Single-residue edits to a minibinder against Streptomyces chorismate mutase

The target is chorismate mutase from Streptomyces.

Target sequence: MTTHLTTGPTSHAADHTPTAPAPAGVSKLTDPARAQDPAPEPVPEPDPEAVIDQARAGIDALDAEIVRLVRERMALSERVQRTRMANGGRRISLARENAVLRRWRHELGEPGTTLAMTLLELCRGRV

Starting binder sequence: SNFINVDESKLTPLQRFILRRVKDVVKLAEKRAEKGEDMSEVIEDFKQLEIRIAEFGDNPKLLQKILMAYMKMLSKIYGIDFSEVLQ

In silico complex, binder last:
Amino acid sequence: MTTHLTTGPTSHAADHTPTAPAPAGVSKLTDPARAQDPAPEPVPEPDPEAVIDQARAGIDALDAEIVRLVRERMALSERVQRTRMANGGRRISLARENAVLRRWRHELGEPGTTLAMTLLELCRGRV
Amino acid sequence: SNFINVDESKLTPLQRFILRRVKDVVKLAEKRAEKGEDMSEVIEDFKQLEIRIAEFGDNPKLLQKILMAYMKMLSKIYGIDFSEVLQ
Repeated sequence: MTTHLTTGPTSHAADHTPTAPAPAGVSKLTDPARAQDPAPEPVPEPDPEAVIDQARAGIDALDAEIVRLVRERMALSERVQRTRMANGGRRISLARENAVLRRWRHELGEPGTTLAMTLLELCRGRV
Repeated sequence: SNFINVDESKLTPLQRFILRRVKDVVKLAEKRAEKGEDMSEVIEDFKQLEIRIAEFGDNPKLLQKILMAYMKMLSKIYGIDFSEVLQ
């Protein structure tokens, strides 16, 4: 009846009730589970909340890395813009931006194009 | 030029309309170049904008973003008032 009792205390604990060091285990025949190892305690299933929390921590770490990489790209883009202007060029190359948009569309589809366009806006910086 | 030979039959009506308005801006810039202004970079930039509209502008949200951000930037950089063309 009770699912709680069916969680194998019988297969795990009850059949192993010899709390005491009953060496009667020798009279066990060739029970493969008992001949190889004592019955291990059941491994608890992962707590769903712990699984979720762990995944969220990983996502937070990824978000931090993504932000760091965006800032690094912003800094490189700013350096490129300054170098081009110091050498008489235009601050922005639309042809290069189009190539970036094509690459992100190829890798991530339409949402990738939208993301890349926002990234390019960030990287144009303080005009 | 071959640079602007986009197959308009494959564009949405909105893409086609906006693309033609940008082409009108290029013609205006070309007329200013004929009068001696150095418009070569402006013309090149707007031709790249034509490509962007044609290639990415089938999504209305992207098209709007393309138009707002890049035309405002180009207008600011090159001193061309696009409000008369776009109205």

All structures, and all gains, losses and ties described here, are computed rather than measured.

Round 1. Editing Glu55 to His, in binder helix 2, is predicted to weaken binding. Glu55 rests against target Arg102 and forms a salt bridge with it, while a backbone hydrogen bond links it to target Arg105. The variant cannot be placed reliably on the target. A largely neutral ring may suit these arginines less well than an acid does.

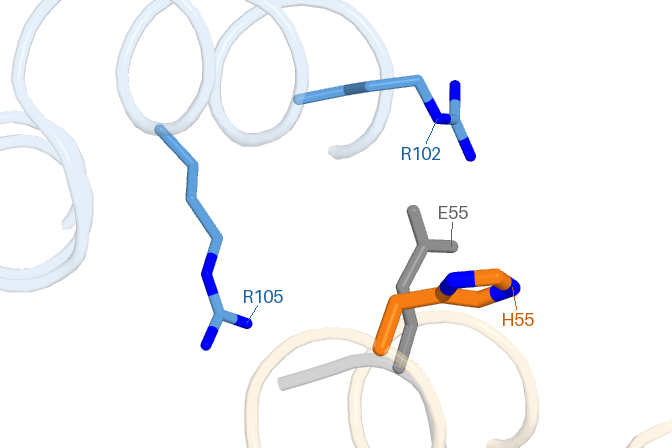
Glu55 to His beside target Arg102 and Arg105, with the old side chain gray, the new one orange and target residues blue. Only one of the repeated predictions is pictured each time, with dashes for its possible hydrogen bonds; the discussion ignores those that don't recur across predictions.

Round 2. Asp58 to Phe, in the loop between binder helices 2 and 3, is disfavored by the calculation. The aspartate pairs with target Arg105, although it also lies near the like charge of target Glu110. Phenylalanine removes both attraction and repulsion, and no dependable binding geometry emerges.

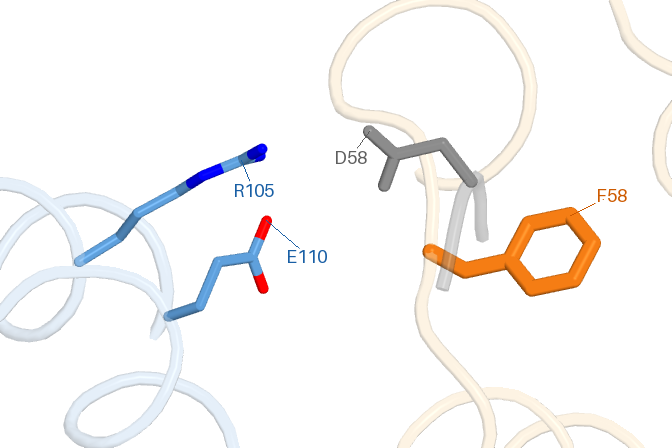
Asp58 to Phe, laid onto the earlier design's pose, with target Arg105 and Glu110.

Round 3. With the binder edit Asp58 to Trp, predicted affinity falls. Tryptophan also cannot form the salt bridge to target Arg105, and its own contacts are uncertain. Both results suggest that a bulky aromatic fits poorly in this loop beside charged target residues.

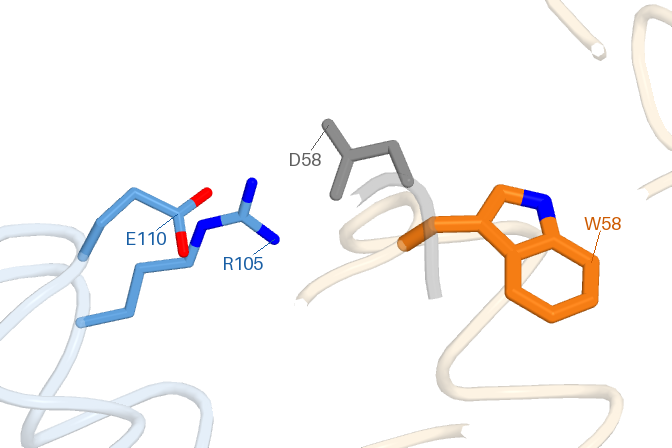
Asp58 to Trp, laid onto the earlier design's pose, with target Arg105 and Glu110.

Round 4. Asn59 to Asp, in the same binder loop, leaves predicted binding about the same and is not kept. The asparagine only grazes target Glu110. Aspartate puts a like charge near that residue, apparently at little cost.

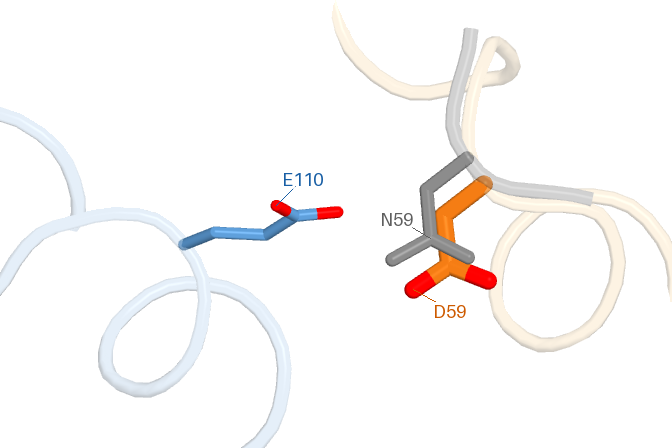
Asn59 to Asp beside target Glu110.

Round 5. Arg52 to Tyr, in binder helix 2, is predicted to impair binding severely. On the target, the arginine hydrogen bonds to Asn98 and the Leu94 backbone, pairs with Glu97, and lies against Asn98 and Leu101, close to the like charge of Arg124. The variant has no trustworthy placement. A rigid, wide ring may not fit where a flexible chain does.

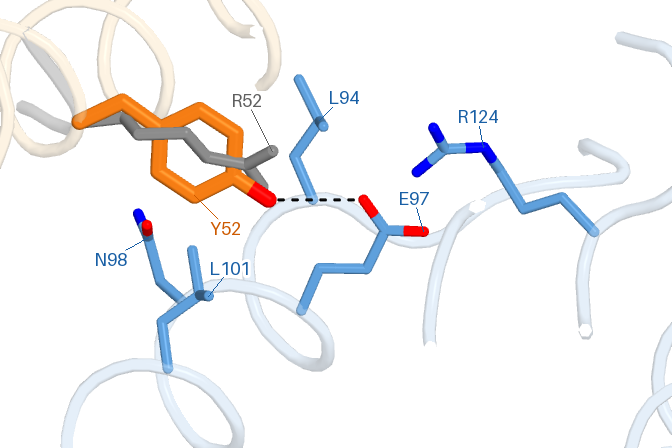
Arg52 to Tyr among target Leu94, Glu97, Asn98, Leu101 and Arg124.

Round 6. The binder edit Arg52 to Lys makes predicted affinity fall sharply. The complex is again too uncertain to assign contacts, but positive charge alone is evidently insufficient. Lysine may keep the repulsion from target Arg124 without reproducing the hydrogen bonds that offset it for arginine.

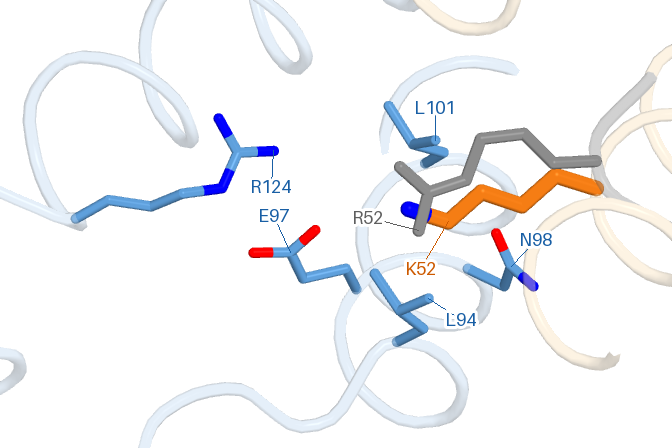
Arg52 to Lys, laid onto the earlier design's pose, with target Leu94, Glu97, Asn98, Leu101 and Arg124.

Round 7. Phe56 to Glu, in binder helix 2, is predicted to diminish binding. The ring nestles among target Leu101, Arg102, Arg105 and Thr113, whereas glutamate makes no lasting contact and the binder docks differently. Despite its arginines, this patch seems to call for nonpolar packing. The starting design remains the running best.

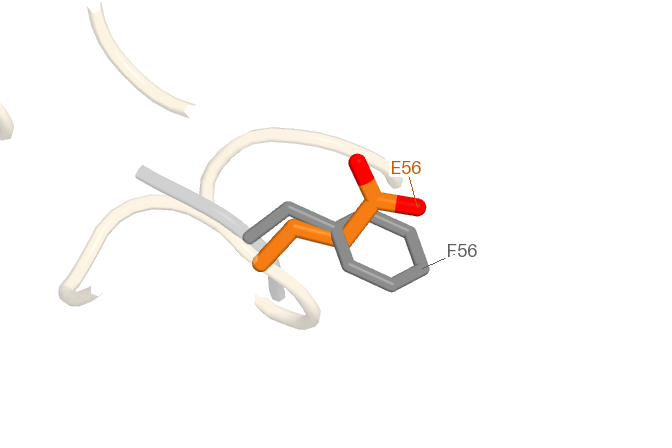
Phe56 to Glu, with the old binder laid onto the new pose and no target residue near enough to draw.

Round 8. Glu41 to Asp, in binder helix 2, is predicted to strengthen binding. Both residues lie against target Arg90 and share a backbone hydrogen bond with it, but aspartate adds a salt bridge. Being one methylene shorter probably places the carboxylate better against the guanidinium group. This design becomes the running best.

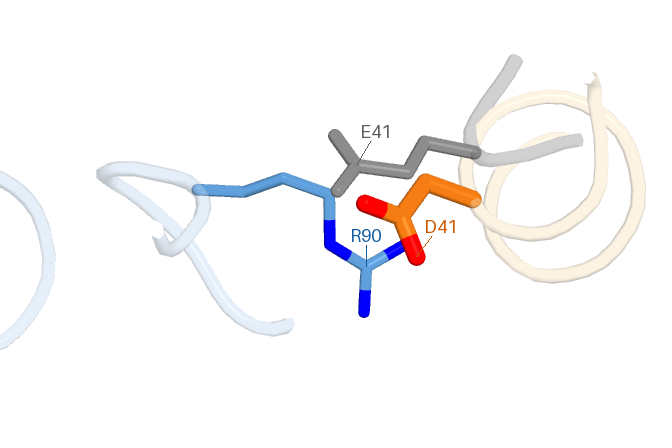
Glu41 to Asp beside target Arg90.

Round 9. The binder edit Phe56 to Ile is strongly disfavored by the calculation. It removes the ring that touches target Leu101, Arg102, Arg105 and Thr113, and no reliable complex results. Hydrophobicity alone appears inadequate, perhaps because a shorter, branched side chain cannot span the same surface.

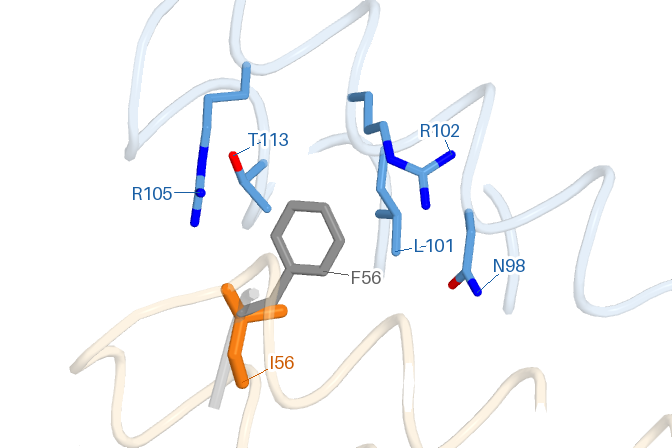
Phe56 to Ile, laid onto the earlier design's pose, with target Asn98, Leu101, Arg102, Arg105 and Thr113.

Round 10. With the binder edit Arg52 to Met, predicted affinity rises. Methionine keeps the packing against target Asn98 and Leu101 but gives up arginine's hydrogen bonds and its salt bridge to target Glu97. Binder Asp45 also loses contact with target Leu94. The likely compensation is that no positive charge now needs to shed water or sit near target Arg124. Methionine is both flexible and neutral, a combination that tyrosine and lysine lack. Met52 joins Asp41 in the running best.

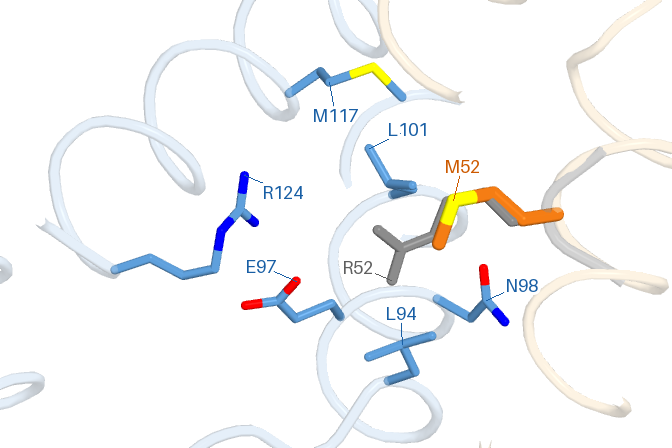
Arg52 to Met among target Leu94, Glu97, Asn98, Leu101, Met117 and Arg124.

Round 11. Gln64 to Arg, in binder helix 3, has little effect on predicted affinity and is not carried forward. Neither side chain engages the target consistently, which fits the neutral result.

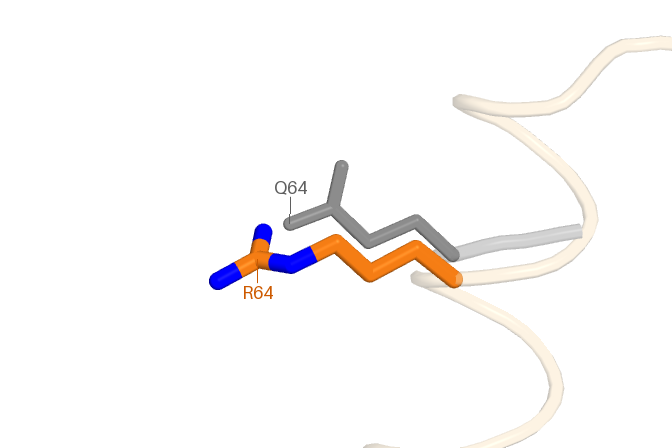
Gln64 to Arg, with no target residue near enough to draw.

Round 12. Glu55 to Asp, in binder helix 2, is about neutral in the calculation, so Glu55 stays. The shorter acid retains the backbone hydrogen bond to target Arg105 but loses the salt bridge to target Arg102. That bridge thus seems dispensable, although the histidine result suggests that negative charge or shape still matters here.

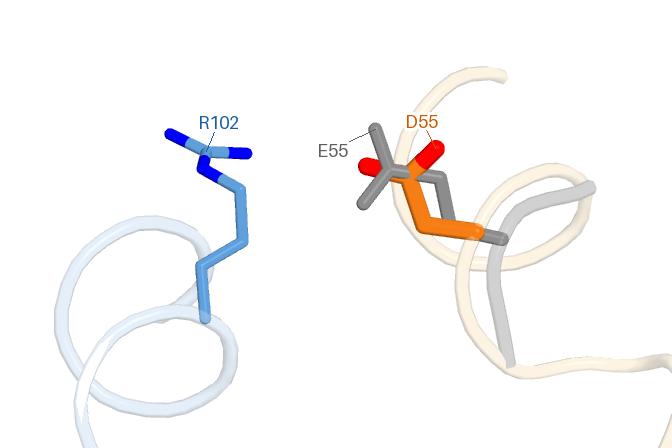
Glu55 to Asp beside target Arg102.

Round 13. The binder edit Phe56 to Ala is predicted to weaken binding. Alanine keeps none of the ring's contacts, and the effects spread. Binder Asp45, Met52 and Met73 gain contact with target Leu94, while binder Gln48 loses its backbone hydrogen bond to target Asn98 and binder Leu62 parts from target Thr114 and Met117. The new packing apparently cannot make up for these losses.

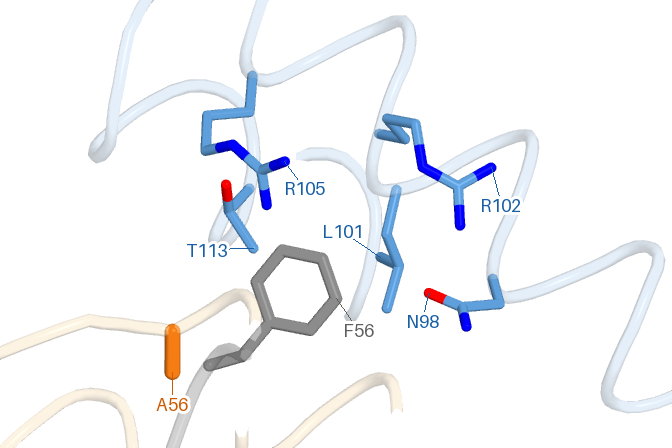
Phe56 to Ala with target Asn98, Leu101, Arg102, Arg105 and Thr113.

Round 14. The binder loop edit Asn59 to Asp, now made alongside Asp41 and Met52, leaves predicted affinity essentially level. In this background the asparagine touches target Glu110 and hydrogen bonds to it. Exchanging those contacts for a nearby like charge makes little difference, suggesting that they contribute little. Asn59 is retained.

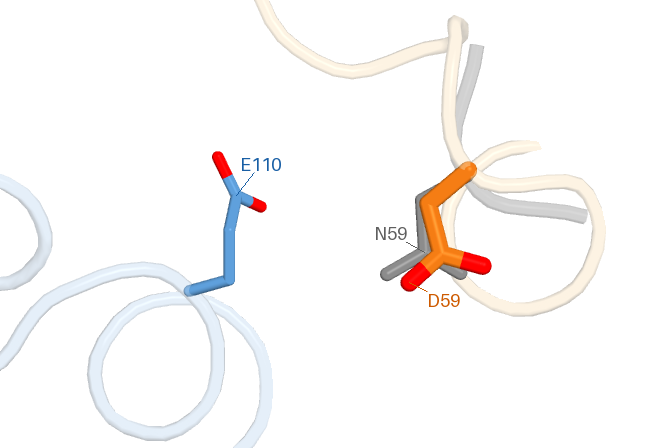
Asn59 to Asp next to target Glu110.

Round 15. Leu62 to Ala, in binder helix 3, is predicted to boost binding. Leucine touches target Thr113, Thr114 and Met117, and alanine reaches only Met117. However, binder Met52 now also meets target Met117, and binder Lys65 gains a hydrogen bond to target Thr118. Removing bulk may let the neighboring residues settle closer to the target. Ala62 enters the running best.

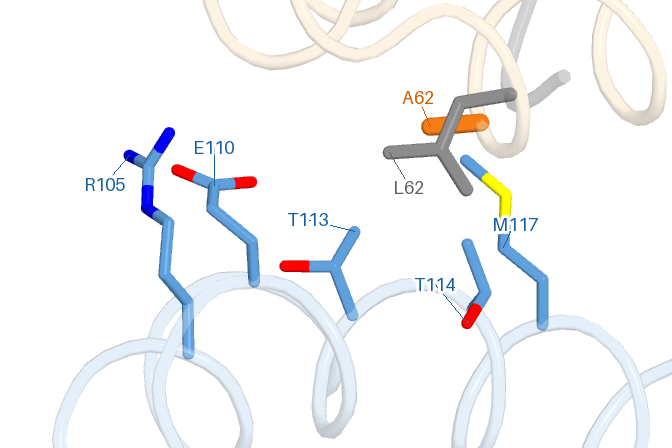
Leu62 to Ala with target Arg105, Glu110, Thr113, Thr114 and Met117.

Round 16. Lys76 to Met, in binder helix 3, is predicted to leave binding much as it is, and is not adopted. Lysine donates a hydrogen bond to the backbone of target Val127, while methionine finds no stable partner. That bond to a target loop appears to be worth little.

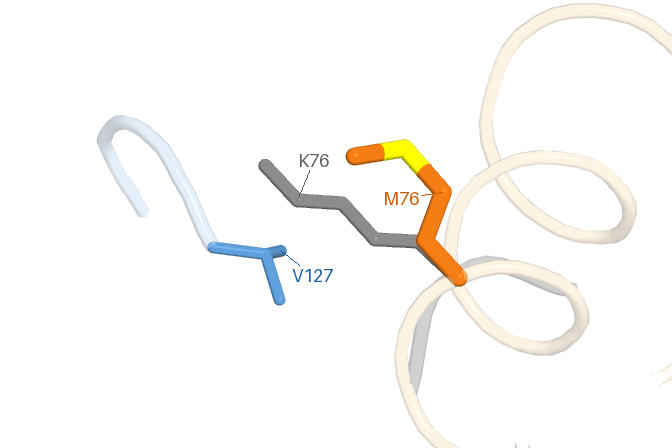
Lys76 to Met near target Val127.

Round 17. Ile77 to Leu, in binder helix 3, is predicted to diminish binding greatly. Isoleucine sits against target Val127, and leucine does not maintain contact with the target. Binder Met52 also loses target Met117, although binder Asn59 gains a hydrogen bond to target Thr114. Side-chain branching may affect how the helix seats, but these changes do not fully explain so large an effect.

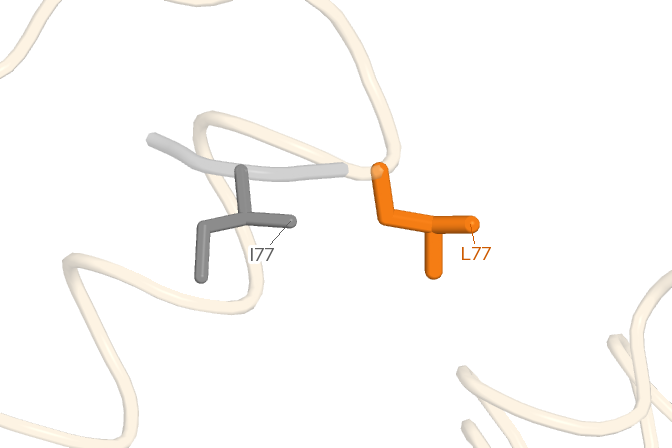
Ile77 to Leu, with the old binder laid onto the new pose and no target residue near enough to draw.

Round 18. With the binder edit Phe56 to Val, predicted affinity falls steeply. Of the ring's target partners, valine keeps only Thr113. The contacts of binder Met52 with target Met117 and of binder Lys65 with target Thr118 also disappear. Binder Asp58 regains its salt bridge to target Arg105 and binder Tyr70 meets target Met117, but these gains seem a poor substitute for the ring's broad packing.

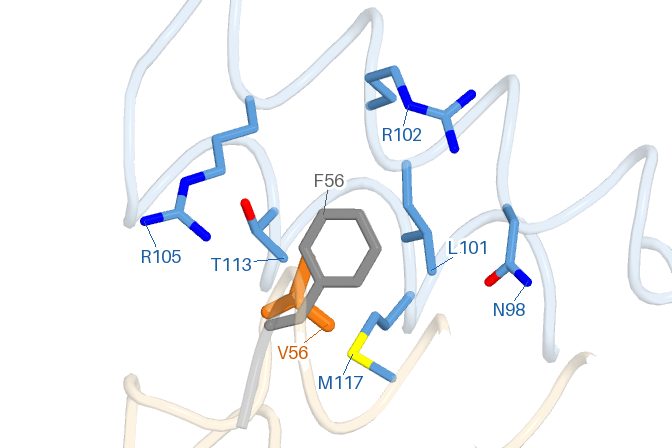
Phe56 to Val with target Asn98, Leu101, Arg102, Arg105, Thr113 and Met117.

The best design overall comes from round 15 and carries Glu41 to Asp, Arg52 to Met and Leu62 to Ala. The calculation favors it far above the starting design and models its interface with confidence.

Final binder sequence: SNFINVDESKLTPLQRFILRRVKDVVKLAEKRAEKGEDMSDVIEDFKQLEIMIAEFGDNPKALQKILMAYMKMLSKIYGIDFSEVLQ

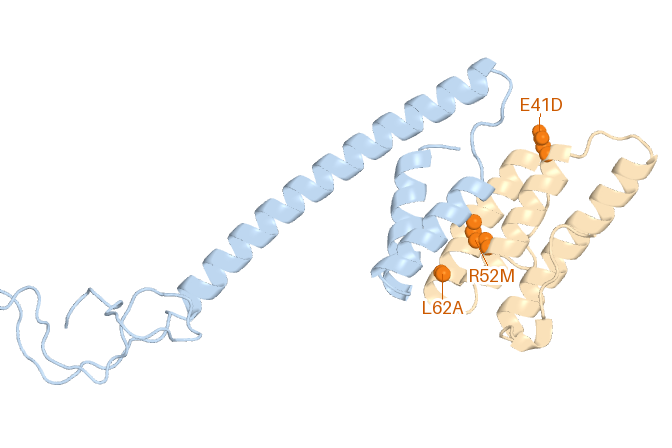
The final complex, with the target pale blue, the binder pale orange and side chains that differ from the start as orange spheres.

Against this target, the predictions favor an interface centered on nonpolar packing from binder helix 2. Position 56 is best served by phenylalanine, spanning target Leu101, Arg102, Arg105 and Thr113. Position 52 favors a flexible, uncharged methionine against target Asn98, Leu101 and Met117. In binder helix 3, a small residue at 62 is preferred beside target Met117, as is isoleucine at 77 beside target Val127.

Around this center, the predictions favor acids facing the target's arginines, especially a short one at binder position 41 for target Arg90, which also pairs with binder Glu44 and Asp45. Either acid serves at binder position 55. Binder Gln48 hydrogen bonds to target Asn98, and binder Tyr70 to target Glu97 and Arg124, though no edit tests their importance. The predictions argue against glutamate or smaller aliphatic residues at 56, lysine or tyrosine at 52, histidine at 55, large aromatics at 58 and leucine at 77, while the edits tried at 59, 64 and 76 make little difference.